# Minibinder design against a Nocardiopsis RICIN domain protein

Target, a RICIN domain-containing protein from Nocardiopsis (possibly a single domain of it): MPPLIPDGVYLISCAGADLSIDLSGGGTRPATPLIGRGPHRGDNQKWEVRNVDGVNGVNEFRLRSVLGAVYVGIGFGRRQPLEAAVQPLPMPWSIEPAGPDLFRIRNPFADQSLSLAGDTEGSRLNLPPWEDGALQKWVFEPA

Starting binder, 64 residues: DEDDFSEEDLKDFARSYAEEYGLEDEYSEDNEDEYLYYALKYVYEYGSEADYRRALKAATKLLQ

The site consisted mostly of target loops, carrying the hydrophobic Phe76, Leu82, Pro88, Leu89, Pro90, Pro92 and Phe109 along with Arg78. Neighboring strands supplied Glu60, Arg62 and Ile74. The binder faced this surface with its second and third helices.

All structures and outcomes here came from a structural model and remain unverified predictions. Each step applied substitutions to the baseline, the best binder so far, and was judged against it.

## The two contact helices

Step 1 was E32R/Y37H/L40G/K57Q. Binder Glu32 had formed a salt bridge with target Arg78, while Tyr37 lay against the target's Pro88 and Leu89, Leu40 against its Phe76, and Lys57 against its Phe109. The set was computed to be strongly unfavorable, and the model could not place the binder reliably. Facing arginine with arginine and stripping a leucine down to helix-weakening glycine were both plausible causes.

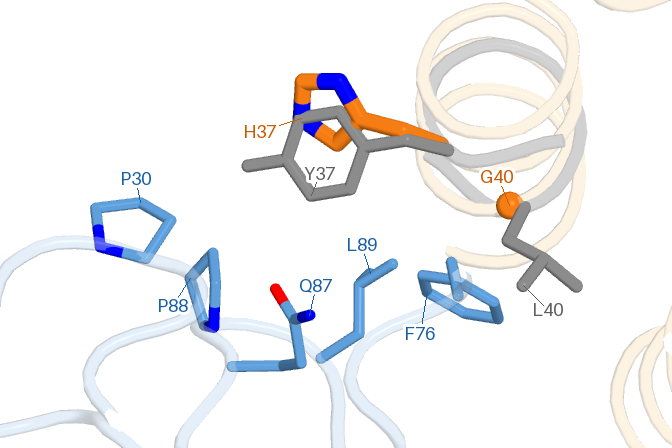
Y37H and L40G overlaid on the earlier pose near target Phe76, Pro88 and Leu89, with old side chains gray, new ones orange and target residues blue. In every panel, a dashed line is a polar contact in that particular model; some don't hold up in repeat predictions, and the text doesn't count them.

In step 2, E32Q/Y52I/L56Y/L63Q altered the same salt bridge and the third helix. Binder Tyr52 had hydrogen-bonded to the backbone of target Pro90, Leu56 had touched the target's Pro92 and Phe109, and Leu63 its Phe76 and Leu82. The computed result was very unfavorable, with no dependable pose. Isoleucine could not supply tyrosine's hydrogen bond, and glutamine probably suited the hydrophobic patch poorly.

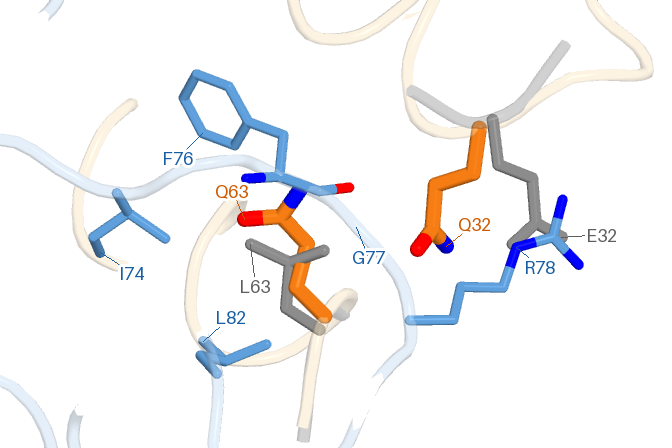
L63Q and E32Q superimposed on the earlier pose beside target Phe76, Arg78 and Leu82.

Step 3 introduced F13M/K41H/T60V/L62V. Binder Lys41 had rested on target Leu89, and Thr60 had touched the target's Phe109 and hydrogen-bonded to its Asn107; Phe13 and Leu62 had no lasting contact. This combination was computed to be favorable and became the baseline. His41 and Val60 kept the packing, though the Asn107 bond disappeared, and Val62 gained a backbone hydrogen bond to target Arg78. Binder Asp33 and Tyr37 now reached target Phe76, while Leu63 lost a backbone bond to target Gln80. Valine may have suited the aromatic Phe109 better than threonine, but its share could not be separated.

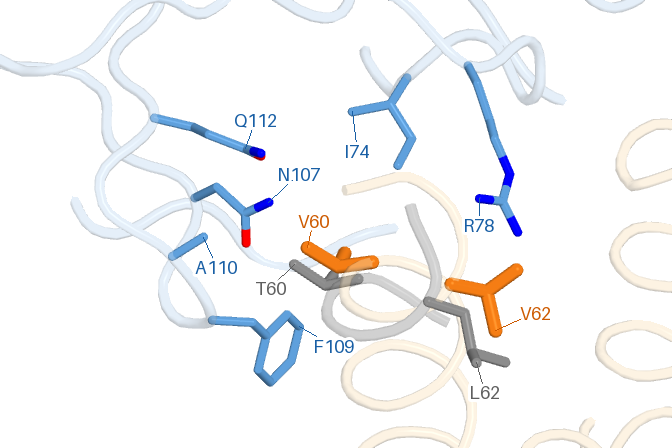
T60V and L62V near target Arg78, Asn107 and Phe109.

Y37F/L40F/Y44F/V60N followed in step 4. The binder's Tyr37 and Leu40 had shared target Phe76, Tyr44 had covered target Leu89 and Pro90, and Val60 had met target Phe109. The variant was computed to be highly unfavorable, and its placement was uncertain. Crowding at binder position 40, or a polar amide beside Phe109, might have been responsible.

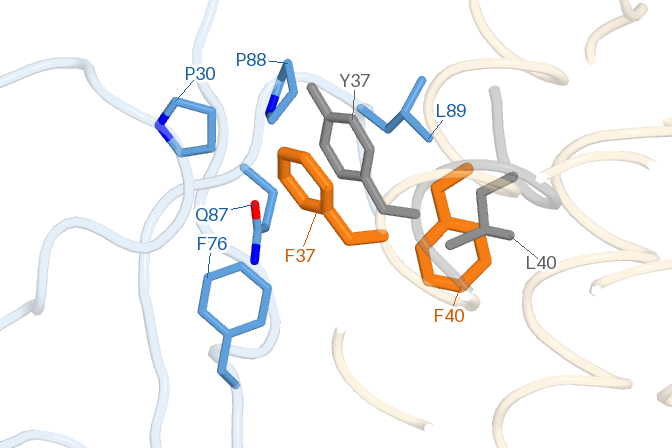
Y37F and L40F near target Phe76, Pro88 and Leu89.

## Around target Phe76 and Arg78

Step 5 tried E32L/L36D/V60M/V62I. Binder Glu32 and the Val62 backbone had held target Arg78, Leu36 had touched target Phe76, and Val60 target Phe109. By computation, this was markedly unfavorable. Leu32 still lay on Arg78 but could not pair with its charge, and Met60 extended to target Ile74 and Asn107. Meanwhile, binder positions 36, 40 and 63 all lost Phe76, and uncovering that ring probably outweighed the added contacts.

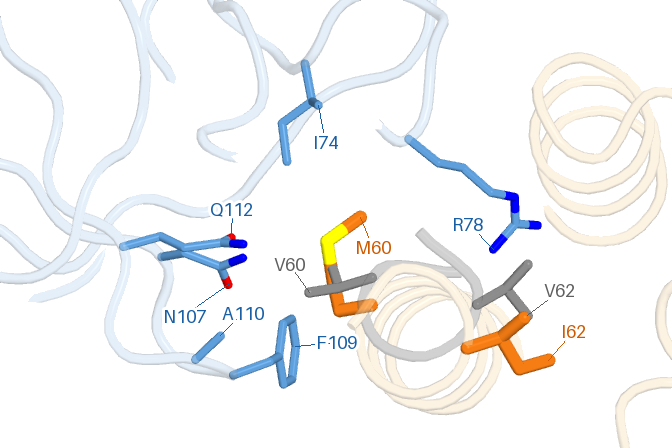
V60M and V62I beside target Ile74, Arg78, Asn107 and Phe109.

Step 6 combined Y21K/D33P/Y37S/H41K. Binder Asp33 had touched target Phe76 and hydrogen-bonded to the target's Gly77 backbone, Tyr37 had touched target Phe76 and Pro88, and His41 target Leu89; Tyr21 had no steady contact. The computed effect was neutral, so the baseline stood. Pro33 and Ser37 only grazed Phe76, Lys41 kept Leu89, and binder Leu63 regained its bond to target Gln80. Neither the large ring nor the aspartate's hydrogen bond appeared essential.

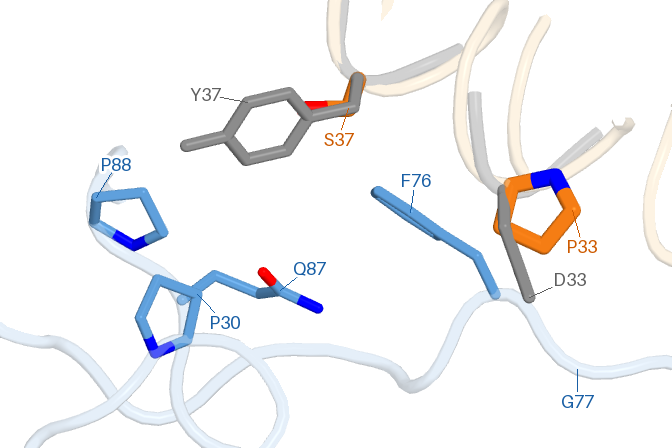
Y37S and D33P near target Phe76, Gly77 and Pro88.

Step 7, E20K/D33P/Y35R/Y37A, replaced the same Asp33 and Tyr37 beside target Phe76, plus binder Glu20 and Tyr35, which had no stable contact with the target. It was computed to be favorable, and all four substitutions were carried forward. Pro33 and Ala37 both sat against Phe76. Small nonpolar side chains plausibly fitted around the ring, and proline is often tolerated near the start of a helix. Lys20 and Arg35 made no contact but could have contributed through charge or folding.

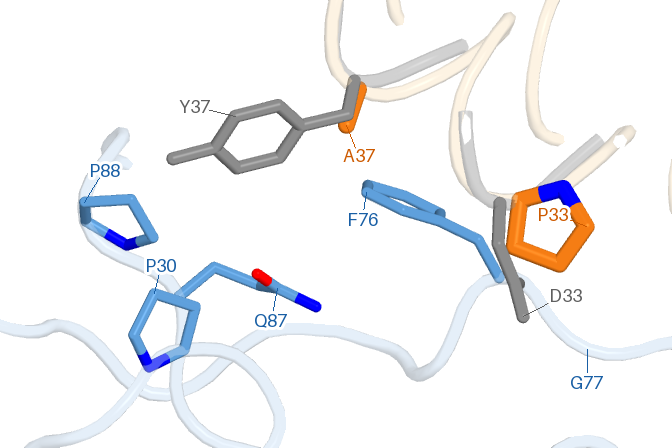
Y37A and D33P alongside target Phe76, Gly77 and Pro88.

In step 8, E32P/A37Y/Y44W/V60F changed the binder residues paired with target Arg78 (Glu32), Phe76 (Ala37), Leu89 and Pro90 (Tyr44), and Phe109 (Val60). The outcome was computed to be unfavorable. Trp44 retained its partners, Tyr37 hydrogen-bonded to the backbone of target Ile74, and Phe60 spread to target Ile74, Met91 and Asn107. However, the salt bridge was gone, and binder Leu36, Leu40 and Leu63 all left Phe76. As in step 5, added bulk may have displaced more useful packing.

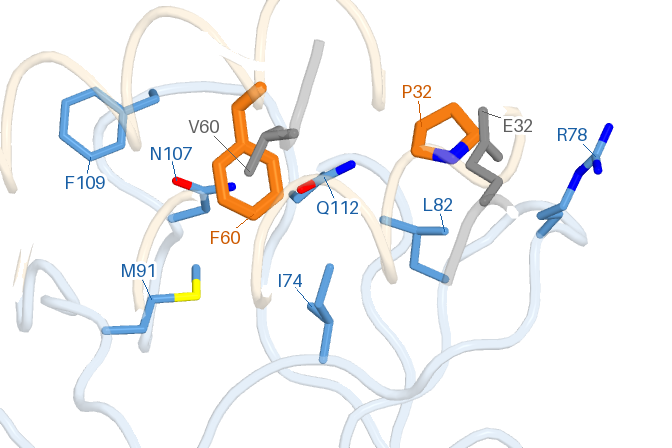
V60F and E32P with target Ile74, Arg78, Met91 and Phe109.

## The Leu89 loop and Phe109 on the target

Step 9 made Y44E/R53M/L56G/V62L. Binder Tyr44 had covered target Leu89 and Pro90, Arg53 had formed a salt bridge with target Glu60, and both Arg53 and Leu56 had touched target Phe109. The Val62 backbone had bonded to target Arg78. These changes were computed to be severely unfavorable and left the docking unresolved. Removing hydrophobic cover from two patches, along with a charge pair, offered a likely explanation.

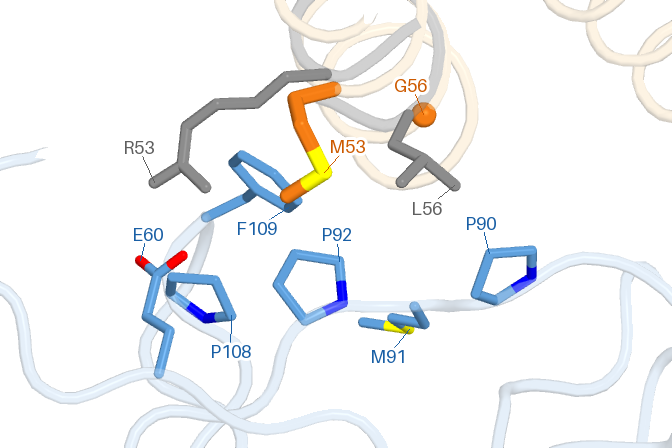
R53M and L56G, laid over the earlier pose, near target Glu60, Pro92 and Phe109.

R35M/A37S/H41D/E49D made up step 10. Binder Ala37 had touched target Phe76 and His41 target Leu89, whereas Arg35 and Glu49 had no persistent partner in this baseline. The computed standing was essentially unchanged, and the set was not kept. Ser37 stayed on Phe76, while Asp41 merely brushed Leu89. Position 37 seemed to accept a small polar group, and the contact from position 41 seemed dispensable.

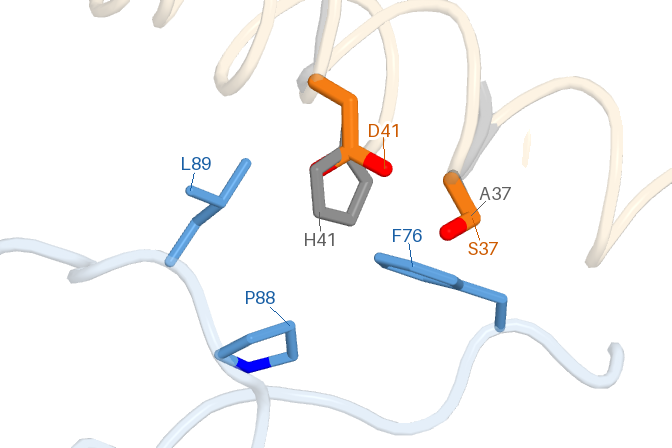
H41D and A37S near target Phe76, Pro88 and Leu89.

Step 11 applied A37V/L56W/K57M/L63V. Binder Ala37 and Leu63 had flanked target Phe76, with Leu63 also on target Leu82, and Leu56 and Lys57 had lain against target Phe109. Computation rated the variant strongly unfavorable and gave no trustworthy pose. Every new residue was hydrophobic, so shape was a likelier problem than polarity: tryptophan is much larger than leucine, and valine is shorter and less suited to helices.

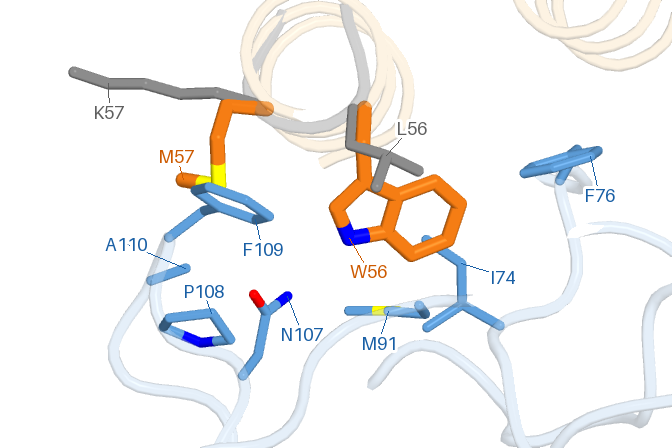
L56W and K57M placed on the earlier pose beside target Met91, Asn107 and Phe109.

## Charge pairs and neighboring hydrophobic contacts

Step 12 paired R53E/L63Y. Binder Arg53 had bridged to target Glu60 and leaned on target Phe109, and Leu63 had met target Phe76 and Leu82. The pair was computed to be very unfavorable, with no settled binding mode. Glutamate would be expected to repel Glu60, though an oversized tyrosine could also have been the cause.

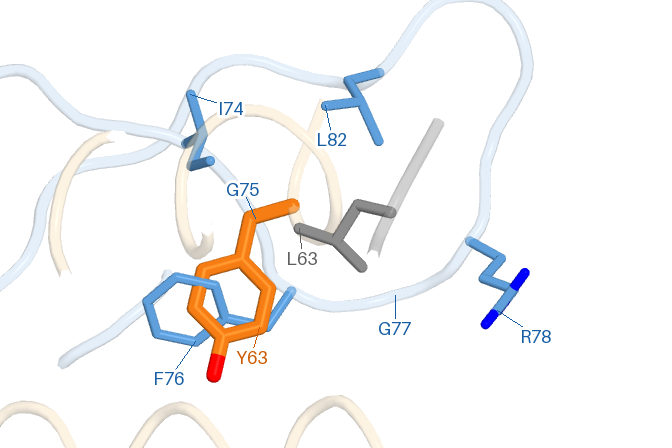
L63Y overlaid on the earlier pose near target Phe76, Arg78 and Leu82.

With E32D/Y52E, step 13 shortened the binder's partner for target Arg78 and replaced the tyrosine that lay on target Leu89 and Pro90 and bonded to the latter's backbone. The computed effect was heavily unfavorable, and no reliable complex emerged. Aspartate at least kept the charge, so the stronger suspect was Glu52, which offered neither a ring nor a donor for the backbone carbonyl.

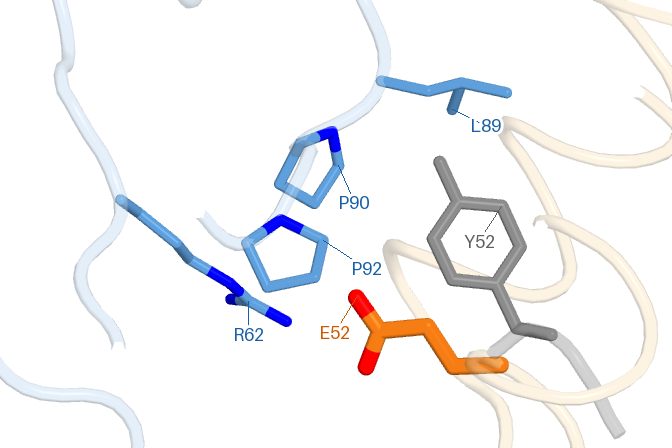
Y52E superimposed on the earlier pose beside target Arg62, Leu89, Pro90 and Pro92.

Step 14 was P33W/R53W, at binder residues that had contacted target Phe76 (Pro33) and target Glu60 and Phe109 (Arg53). It was computed to be sharply unfavorable, and the binder's position became uncertain. Tryptophan could not replace the salt bridge, and either large ring might have obstructed the fit.

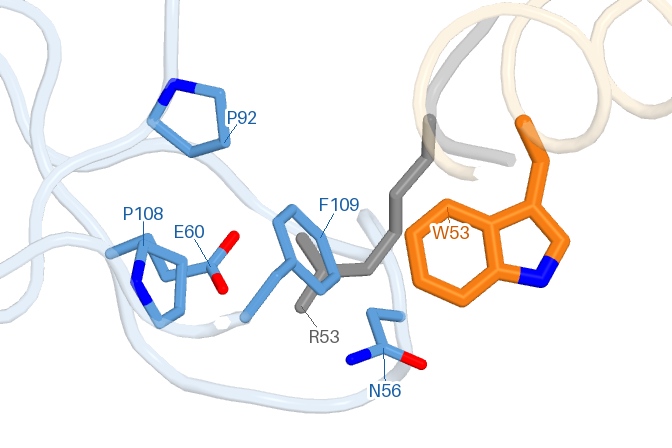
R53W near target Glu60, Pro92 and Phe109.

In step 15, A37V/L40V/E49M/L56K changed binder Ala37 and Leu40 on target Phe76, Leu56 on target Phe109, and Glu49, then without a steady partner. Here the computed outcome was deeply unfavorable, without a credible pose. Lysine put a charge into a nonpolar contact, and the two β-branched valines may have distorted the helical face against Phe76.

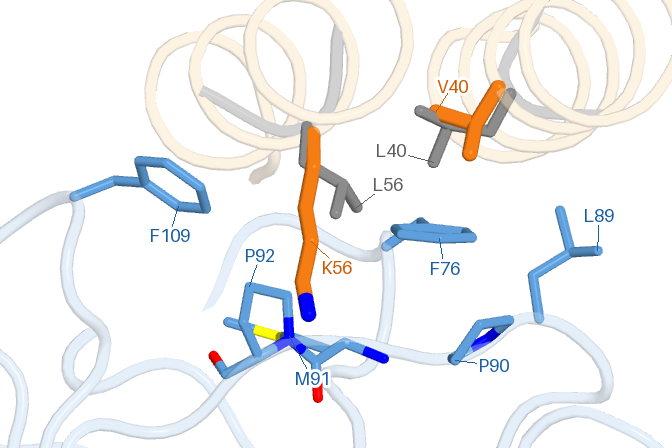
L56K and L40V on the earlier pose, with target Phe76, Pro92 and Phe109.

## The binder's ends and the interface rim

Step 16, D1S/A59V, involved the binder's N-terminal Asp1 and third-helix Ala59, neither of which had consistently touched the target. The pair was computed to be favorable and became the baseline. Val59 reached target Phe76, and binder Leu63 recovered its backbone hydrogen bond to target Gln80. Ser1 remained out of contact, so valine filling spare room beside the ring was the likelier explanation, though it was not tested alone.

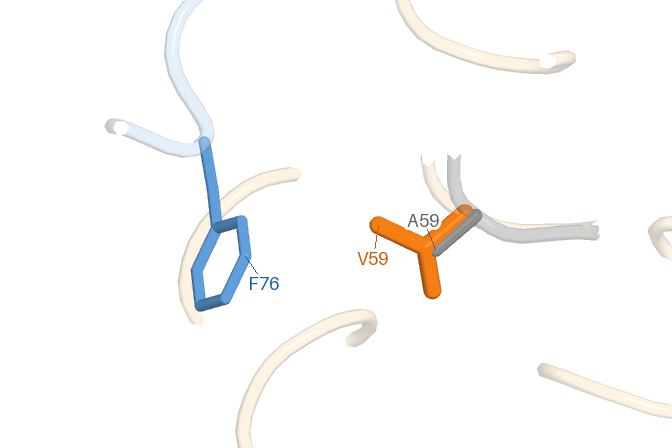
A59V next to target Phe76.

L63W/Q64F formed step 17. Binder Leu63 had contacted target Phe76, Leu82 and the Gln80 residue, while Gln64 had only skimmed target Arg78, Gln80, Ala110 and Gln112. The change was computed to be strongly unfavorable, and the model found no convincing placement. Together with the glutamine, valine and tyrosine variants, this suggested that position 63 needed leucine's size and shape, although each had come with other substitutions.

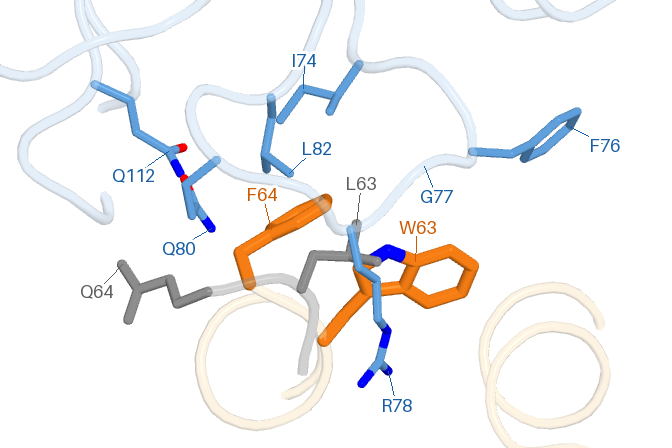
L63W and Q64F among target Phe76, Arg78, Gln80 and Leu82.

Step 18 tested A37V/R53Q, changing the binder's alanine on target Phe76 and its arginine on target Glu60 and Phe109. The computed result was highly unfavorable, with the pose left in doubt. Neutral glutamine could not sustain the salt bridge. Yet every variant with Val37 had also fared badly, so the cause remained ambiguous.

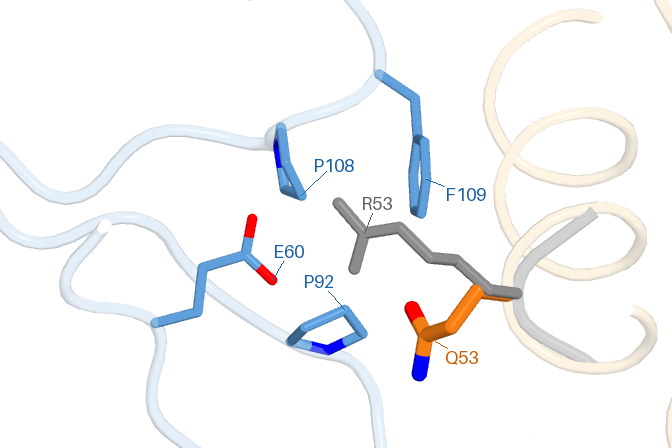
R53Q laid onto the earlier pose near target Glu60, Pro92 and Phe109.

Step 19 made H41Y/E49D. In this baseline, binder His41 had touched target Pro88 and Leu89, and Glu49 had formed a salt bridge with target Arg62. The pair was computed to make little difference and was not adopted. Tyr41 kept both contacts, while the shorter Asp49 lost the bridge. That charge pair had already come and gone between baselines and probably contributed little.

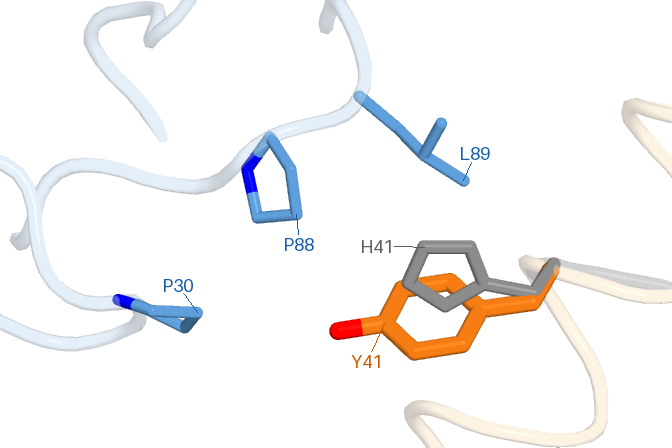
H41Y beside target Pro88 and Leu89.

## What the target favored

The best design came from step 16 and carried D1S/F13M/E20K/D33P/Y35R/Y37A/K41H/A59V/T60V/L62V. It was computed to be far more favorable than the start, with a confidently predicted interface.

Final binder: SEDDFSEEDLKDMARSYAEKYGLEDEYSEDNEPERLAYALHYVYEYGSEADYRRALKAVVKVLQ

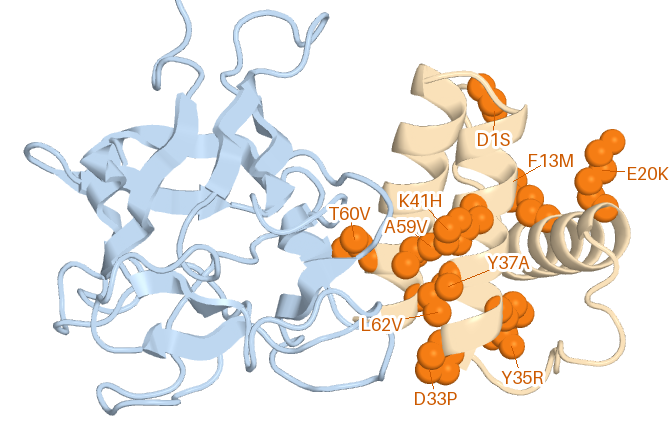
The whole final complex, with the target pale blue, the binder pale orange and side chains that differ from the start as orange spheres.

The predictions favored close nonpolar packing around target Phe76, using small residues at binder positions 33 and 37, valine at 59, and leucines at 36, 40 and 63. On target Phe109 they favored binder Leu56 and a compact Val60, flanked by Arg53 and Lys57. The target's Leu89 and Pro90 were best served by binder Tyr44 and Tyr52, the latter also supplying a backbone hydrogen bond.

The preferred charge pairs were binder Glu32 with target Arg78 and binder Arg53 with target Glu60. Binder position 41 tolerated varied side chains, and shortening Glu49 had little apparent cost.

Since substitutions always came in groups, the cautions were inferences. The predictions argued against breaking either preferred salt bridge, placing charged residues at binder positions 36, 44, 52 or 56, using valine at 37, and enlarging 56, 60 or 63. Extra contacts did not help in designs that gave up the leucine packing around target Phe76.